# A minibinder for an AraC/XylS-type DNA-binding domain from Streptomyces

The target is an HTH araC/xylS-type domain-containing protein from Streptomyces.

Target sequence: MSSSARHSIEDYVDTTIAERPRVSDLARVAGLSPDYFTRVFRRTFGMPPREWIVRRRIQRAALLLDQADRSVAQVAAALGYTDSFLFSRQFKAVMGVAPQNYRSR

Starting design, the binder: PSDLSPEELKKVFKEIAAAFKELDKVDEDSKEYKEIVNKLIKLFRKLQPELGDQVEALKKAGMKKDKLIDAMVDISVQYQDEVNN

The structures and the binding effects described here are all computed predictions; none of them has been measured.

## The far end of helix 4

The first mutant carries P1M and Q80M. It is far less likely to bind than the starting design, by the model, so the starting design remains the running best, the version that each new mutant is built from. P1, in the loop at the start of the chain, has no steady contact with the target before or after. Q80, near the end of helix 4, hydrogen-bonds to the target's T82. M80 still rests against T82 and reaches R20, but its side chain cannot hydrogen-bond as glutamine's does, which may be part of the cost.

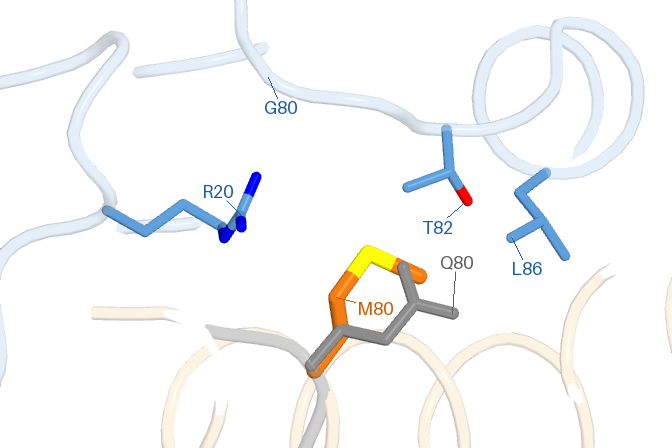
Q80M, with the old side chain in gray, the new one in orange and the target's R20, T82 and L86 in blue. Each close-up shows one of several predicted models, with close polar atoms joined by dashes; only those that persist from model to model count as bonds in the text.

Next come D74E and D81G, both on helix 4. The model makes this pair far less likely to bind, and neither is kept. D74 hydrogen-bonds to the target's Q90; E74, one carbon longer with the same charge, lies against R50 and V54 instead. D81 forms salt bridges with the target's R20 and R57, and glycine has no side chain to replace them. The loss of that charge beside two arginines probably matters, though the two edits cannot be separated.

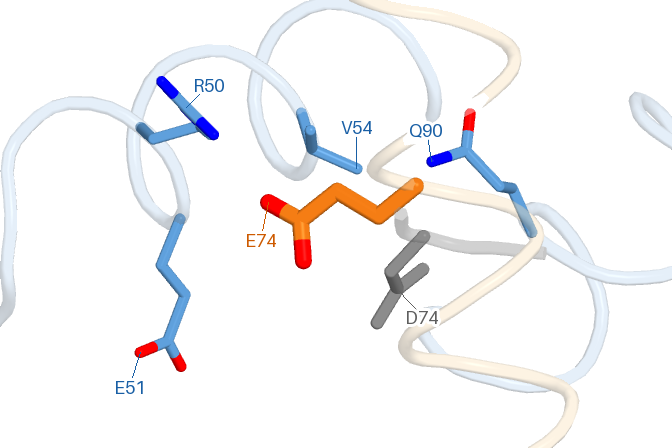
D74E, shown with the target's R50, V54 and Q90.

A17G and E82R are tried together, one on helix 1 and one near the end of helix 4. This mutant, too, is far less likely to bind by the model, and the running best stands. A17 sits against the target's D83, which G17 hardly meets. K21, one helical turn along, also loses its salt bridge with D83. E82 only grazes the target's R22, and R82 finds no steady partner. Placing a positive charge near an arginine is plausibly unfavorable, since like charges repel.

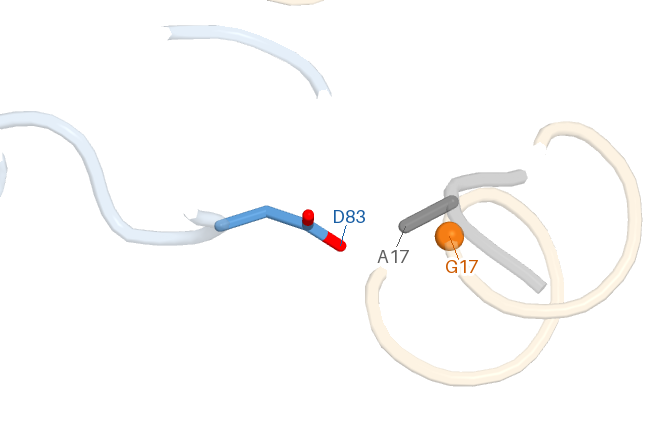
A17G, beside the target's D83.

## The acidic row of helix 4

D70W and D74H replace two acids on the binding face of helix 4. By the model, the double mutant is far less likely to bind, and the running best keeps both acids. There, D70 forms a salt bridge with the target's R89 and D74 a hydrogen bond with Q90. The mutant's own placement is too uncertain to read new contacts from. One likely factor is that tryptophan, bulky and uncharged, cannot pair with R89 as an acid does.

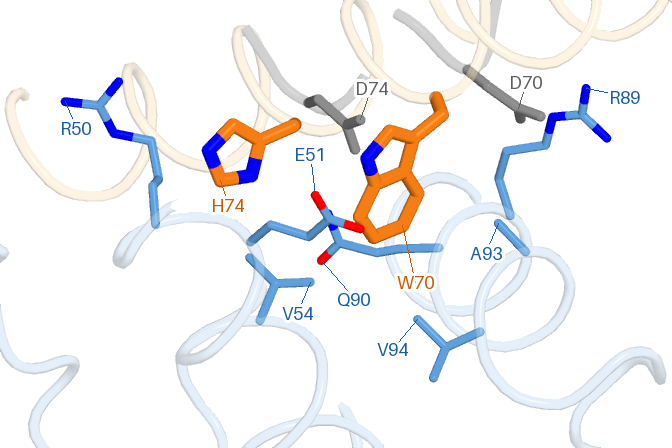
D70W and D74H, near the target's R89, Q90, R50 and V54.

Position 74 changes again in D74F, now alongside Q80M. The mutant is less likely to bind, by the model, a plain loss though not among the largest. F74 gives up the hydrogen bond to the target's Q90 and rests against V54, while M80 has only slight contact with R20 and T82. The binder's N85 also drops its hydrogen bond to the backbone of R20. E82 gains a salt bridge with R50, but that does not rescue the prediction. Two polar side chains have become hydrophobic, and the lost hydrogen bonds may explain the drop.

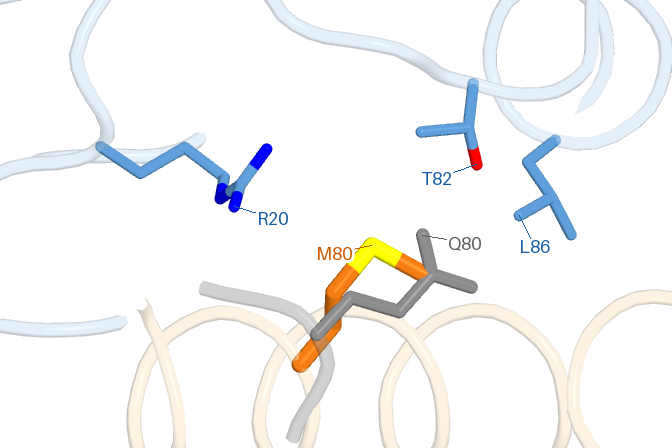
Q80M, with the target's R20, T82 and L86.

With D70E and N84W, one acid replaces another while an asparagine near the end of helix 4 becomes tryptophan. Again the model finds the mutant plainly less likely to bind, and the running best is unchanged. E70 keeps the negative charge, yet it lies against the target's A93 and no longer pairs with R89. N84 rests on R20, whereas W84 has no steady contact. Nearby, N85 trades its contact with R22's side chain for a hydrogen bond from its own backbone. The longer acid perhaps overshoots R89, but W84 may share the blame.

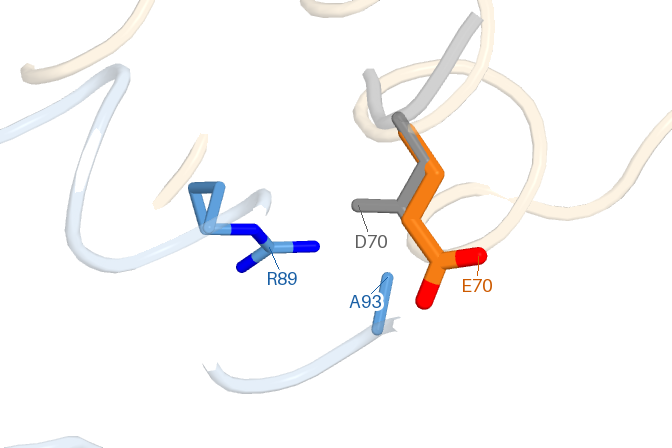
D70E, beside the target's R89 and A93.

## Where helices 1 and 4 meet the target

K21V on helix 1 is paired with V77Y on helix 4. This mutant is far less likely to bind, by the model. In the running best, K21 forms a salt bridge with the target's D83 and lies along F85, while V77 rests against L86 and Q90. The model does not settle on a placement for the mutant, so its contacts cannot be compared. Valine carries no charge to offer D83, which is one probable cost; the larger, more polar tyrosine may be another.

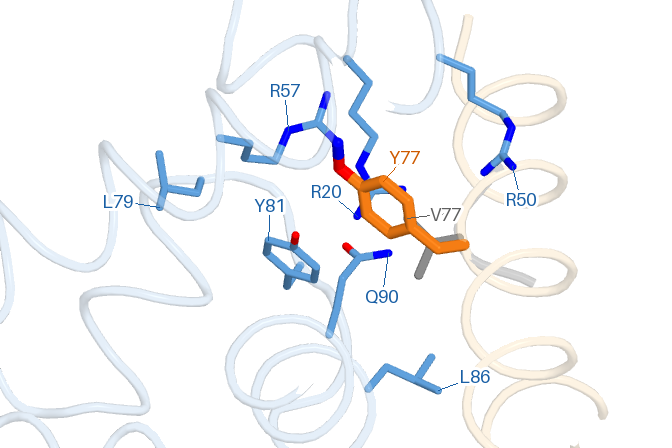
V77Y, among the target's L86, Q90, Y81 and R50.

K11E, on helix 1, comes with Q80M. The model puts the pair far below the running best in likelihood of binding. Position 11 has no steady contact with the target as lysine or as glutamate, so the contacts do not show what that edit does. M80 keeps its contact with T82 but not the hydrogen bond, and V77 moves off L86. E82 again gains a salt bridge with R50, again without lifting the prediction. The missing hydrogen bond at 80 is common to every Q80M mutant so far, each of which also carries another edit.

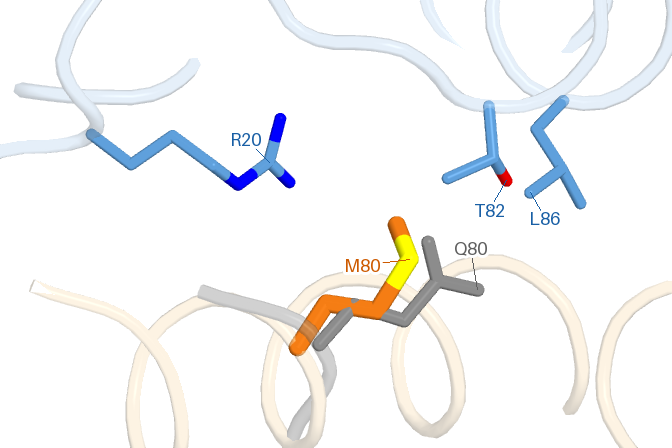
Q80M, near the target's R20, T82 and L86.

## The central face of helix 4

I69L and V73R alter two hydrophobic residues one turn apart. The mutant is far less likely to bind, by the model, and both original residues stay. I69 rests against the target's F85 and R89, and V73 against L86, R89 and Q90. No reliable placement emerges for the mutant. Arginine at 73 would bring a positive charge close to R89, and that repulsion is a reasonable suspect; the milder change to leucine cannot be judged from this pair.

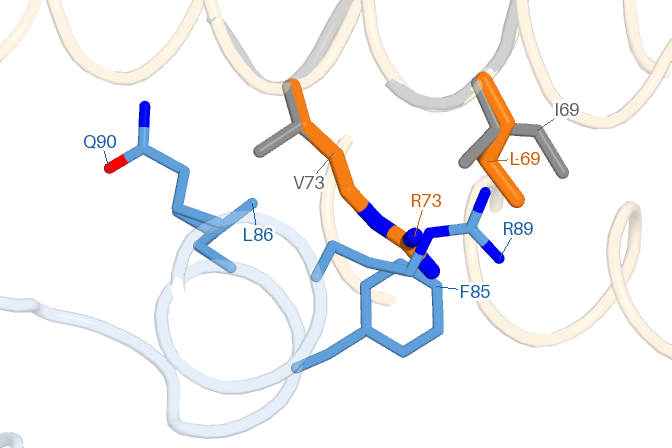
I69L and V73R, laid onto the earlier design's pose, with the target's F85, L86, R89 and Q90.

D66K and D74A both remove an acid. By the model, binding becomes far less likely, and the running best is kept. D66, toward the start of helix 4, meets R89 twice, through a salt bridge and through a hydrogen bond from its backbone. D74 supplies the hydrogen bond to Q90, which alanine's side chain cannot form. The mutant's pose is unclear, but a lysine facing R89 sets like charges against each other, a probable penalty.

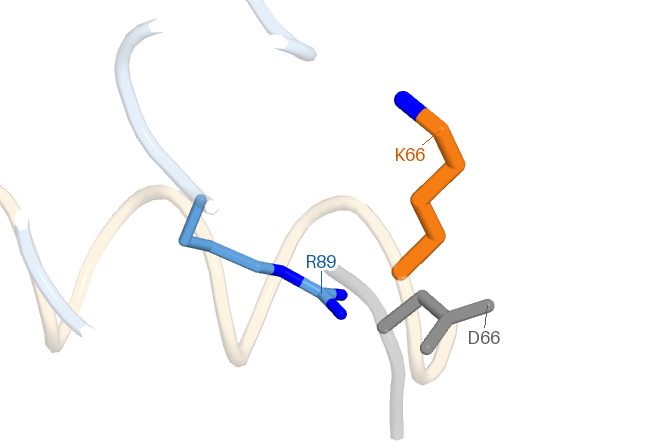
D66K, facing the target's R89.

D66L is then combined with D70P. The result is far less likely to bind, by the model, and does not replace the running best. Both original acids form salt bridges with the target's R89, and neither new side chain can. The mutant's position on the target is not resolved. Proline also tends to disrupt a helix from within, so D70P may disturb more than its own contact.

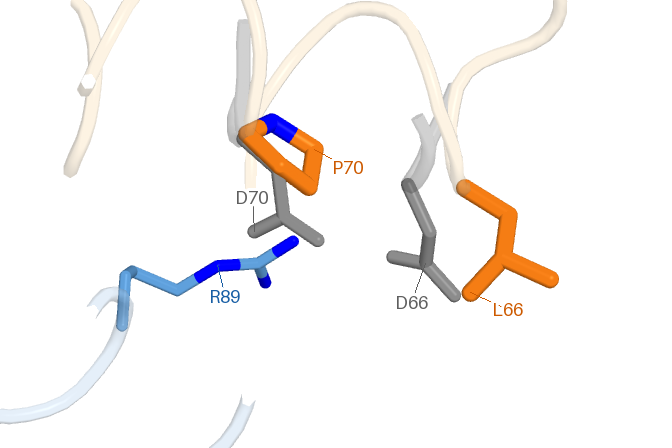
D66L and D70P, laid onto the earlier design's pose, with the target's R89.

V73I is a small change, one extra carbon, and S76N swaps one polar residue for another. Even so, the mutant is far less likely to bind, by the model. I73 still rests against L86 and R89 but no longer against Q90, and N76 only brushes L86, as S76 does. Other contacts thin out: I69 leaves F85, V77 leaves L86 and D81 no longer lies against R20, all on the target. The added bulk at 73 may shift the helix slightly, though N76 could contribute.

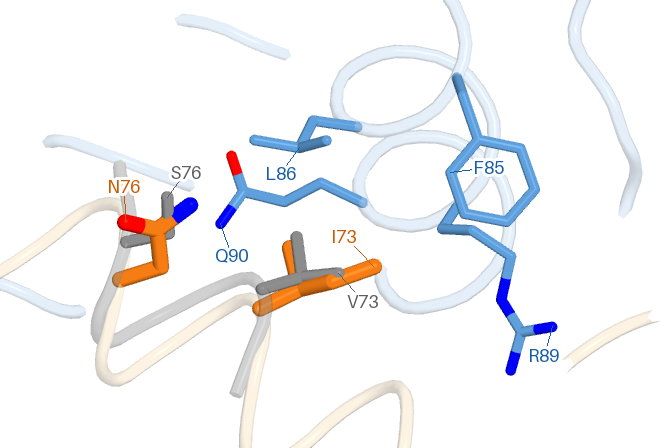
V73I and S76N, with the target's F85, L86, R89 and Q90.

I69F and D74L come next. The model judges this mutant far less likely to bind, leaving the running best in place. I69 touches F85 and R89 on the target, and D74 hydrogen-bonds to Q90. No dependable pose shows where the new side chains go. Leucine cannot make D74's hydrogen bond, a likely loss; whether phenylalanine suits position 69 remains open.

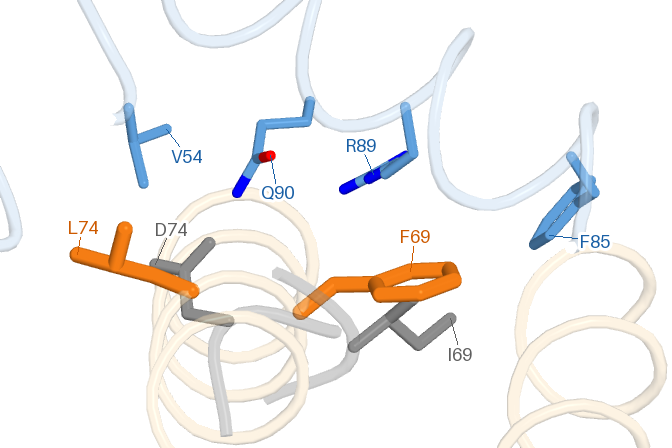
I69F and D74L, near the target's F85, R89, Q90 and V54.

V73H is joined by E82L. Together they make binding far less likely, by the model, and V73 and E82 are retained. V73 lies against the target's L86, R89 and Q90, while E82 makes only slight contact with R22. The mutant's pose is again uncertain. Histidine is larger and more polar than valine, so it probably fits less well against L86.

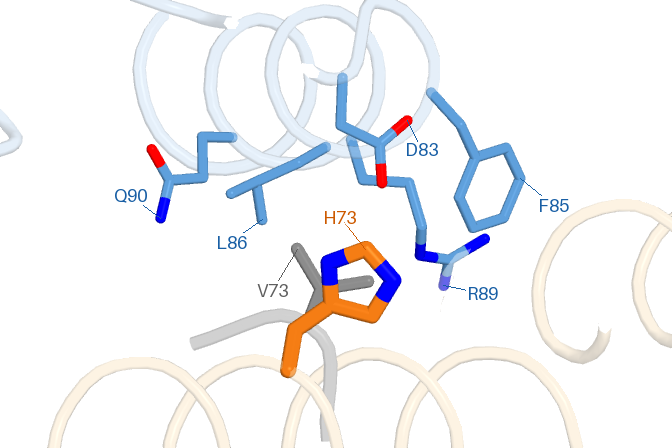
V73H, with the target's L86, R89, Q90 and F85.

I69K and S76R add two positive charges to helix 4. The mutant is far less likely to bind, by the model. I69 offers a hydrophobic surface to F85 and sits beside R89; S76 only brushes L86. The new contacts cannot be read, but a lysine at 69 would put its charge near R89, and repulsion there is a plausible reason.

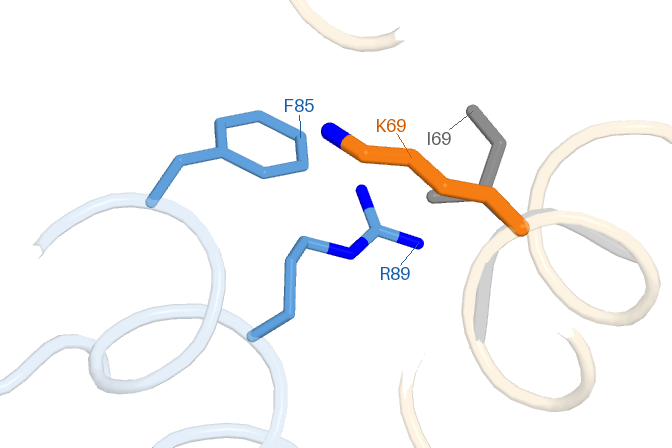
I69K, laid onto the earlier design's pose, beside the target's F85 and R89.

## Helix 1, helix 4 and the last residue

F20M on helix 1 is tried with N85S at the end of the chain. This mutant is more likely to bind, by the model, and becomes the new running best. The contacts do not explain why. F20 rests against the target's F85 and L86, whereas M20 keeps only F85, and D24 moves off F85. S85 loses both the hydrogen bond to R20's backbone and the contact with R22 that N85 makes. The gain belongs to the pair, since neither edit is tested alone.

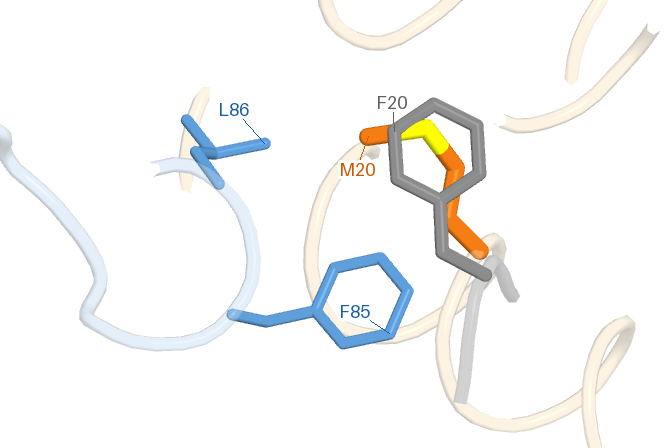
F20M, against the target's F85 and L86.

D66N and S76F are added to that new running best, which already has M20 and S85. The mutant is more likely to bind, by the model, so both edits are carried forward. N66 loses the salt bridge with the target's R89 but keeps the hydrogen bond from its backbone. F76 now rests fully against L86, which S76 only brushed, and D24 regains F85. The added hydrophobic contact with L86 probably helps, though the two edits are not separated.

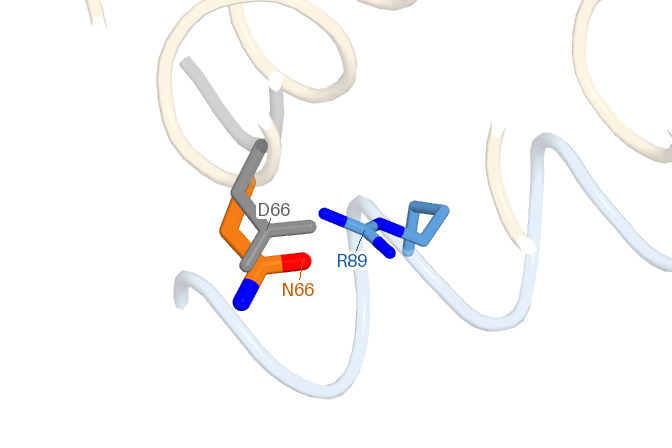
D66N, beside the target's R89.

The last mutant is the overall best, and the model considers it more likely to bind than the starting design. It carries F20M, D66N, S76F and N85S.

Final design: PSDLSPEELKKVFKEIAAAMKELDKVDEDSKEYKEIVNKLIKLFRKLQPELGDQVEALKKAGMKKNKLIDAMVDIFVQYQDEVNS

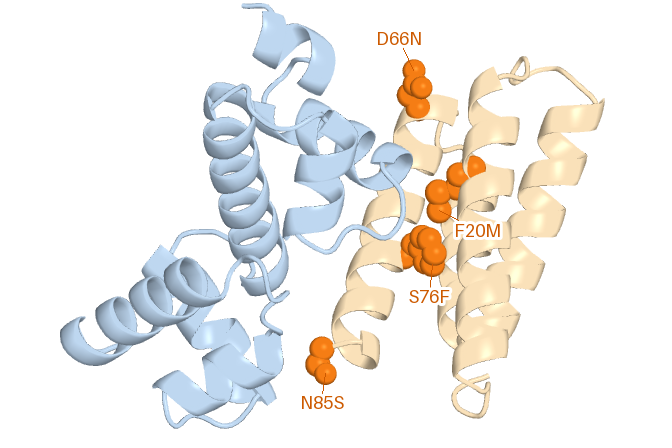
The whole final complex, with the target in pale blue, the binder in pale orange and the side chains that differ from the start as orange spheres.

## What this target wants from a binder

The predictions favor a helix 4 that sets acids against the target's arginines and hydrophobic residues against F85 and L86. In the final model, D70 and D24 pair with R89, and D81 pairs with R50 and R57. Every replacement tried at 70 lowers the prediction, glutamate included, so aspartate is the safer choice there. D74 and Q80 serve best as hydrogen-bonding residues, toward Q90 and T82; all their substitutes score lower, though always alongside another edit.

Positions 69 and 73 favor the original isoleucine and valine. Position 76 accepts phenylalanine, which reaches L86, and position 20 accepts methionine, each in a favorable pair. At 66 a full charge appears unnecessary: asparagine is accepted in company with F76, while lysine and leucine appear only in unfavorable pairs. On helix 1, K21 is worth keeping for its salt bridge with D83.

The predictions advise against adding positive charge near R89 or R22, removing the acid at 81, or placing proline within helix 4. Because every mutant combines two edits, these remain leads for single-edit tests, not settled rules.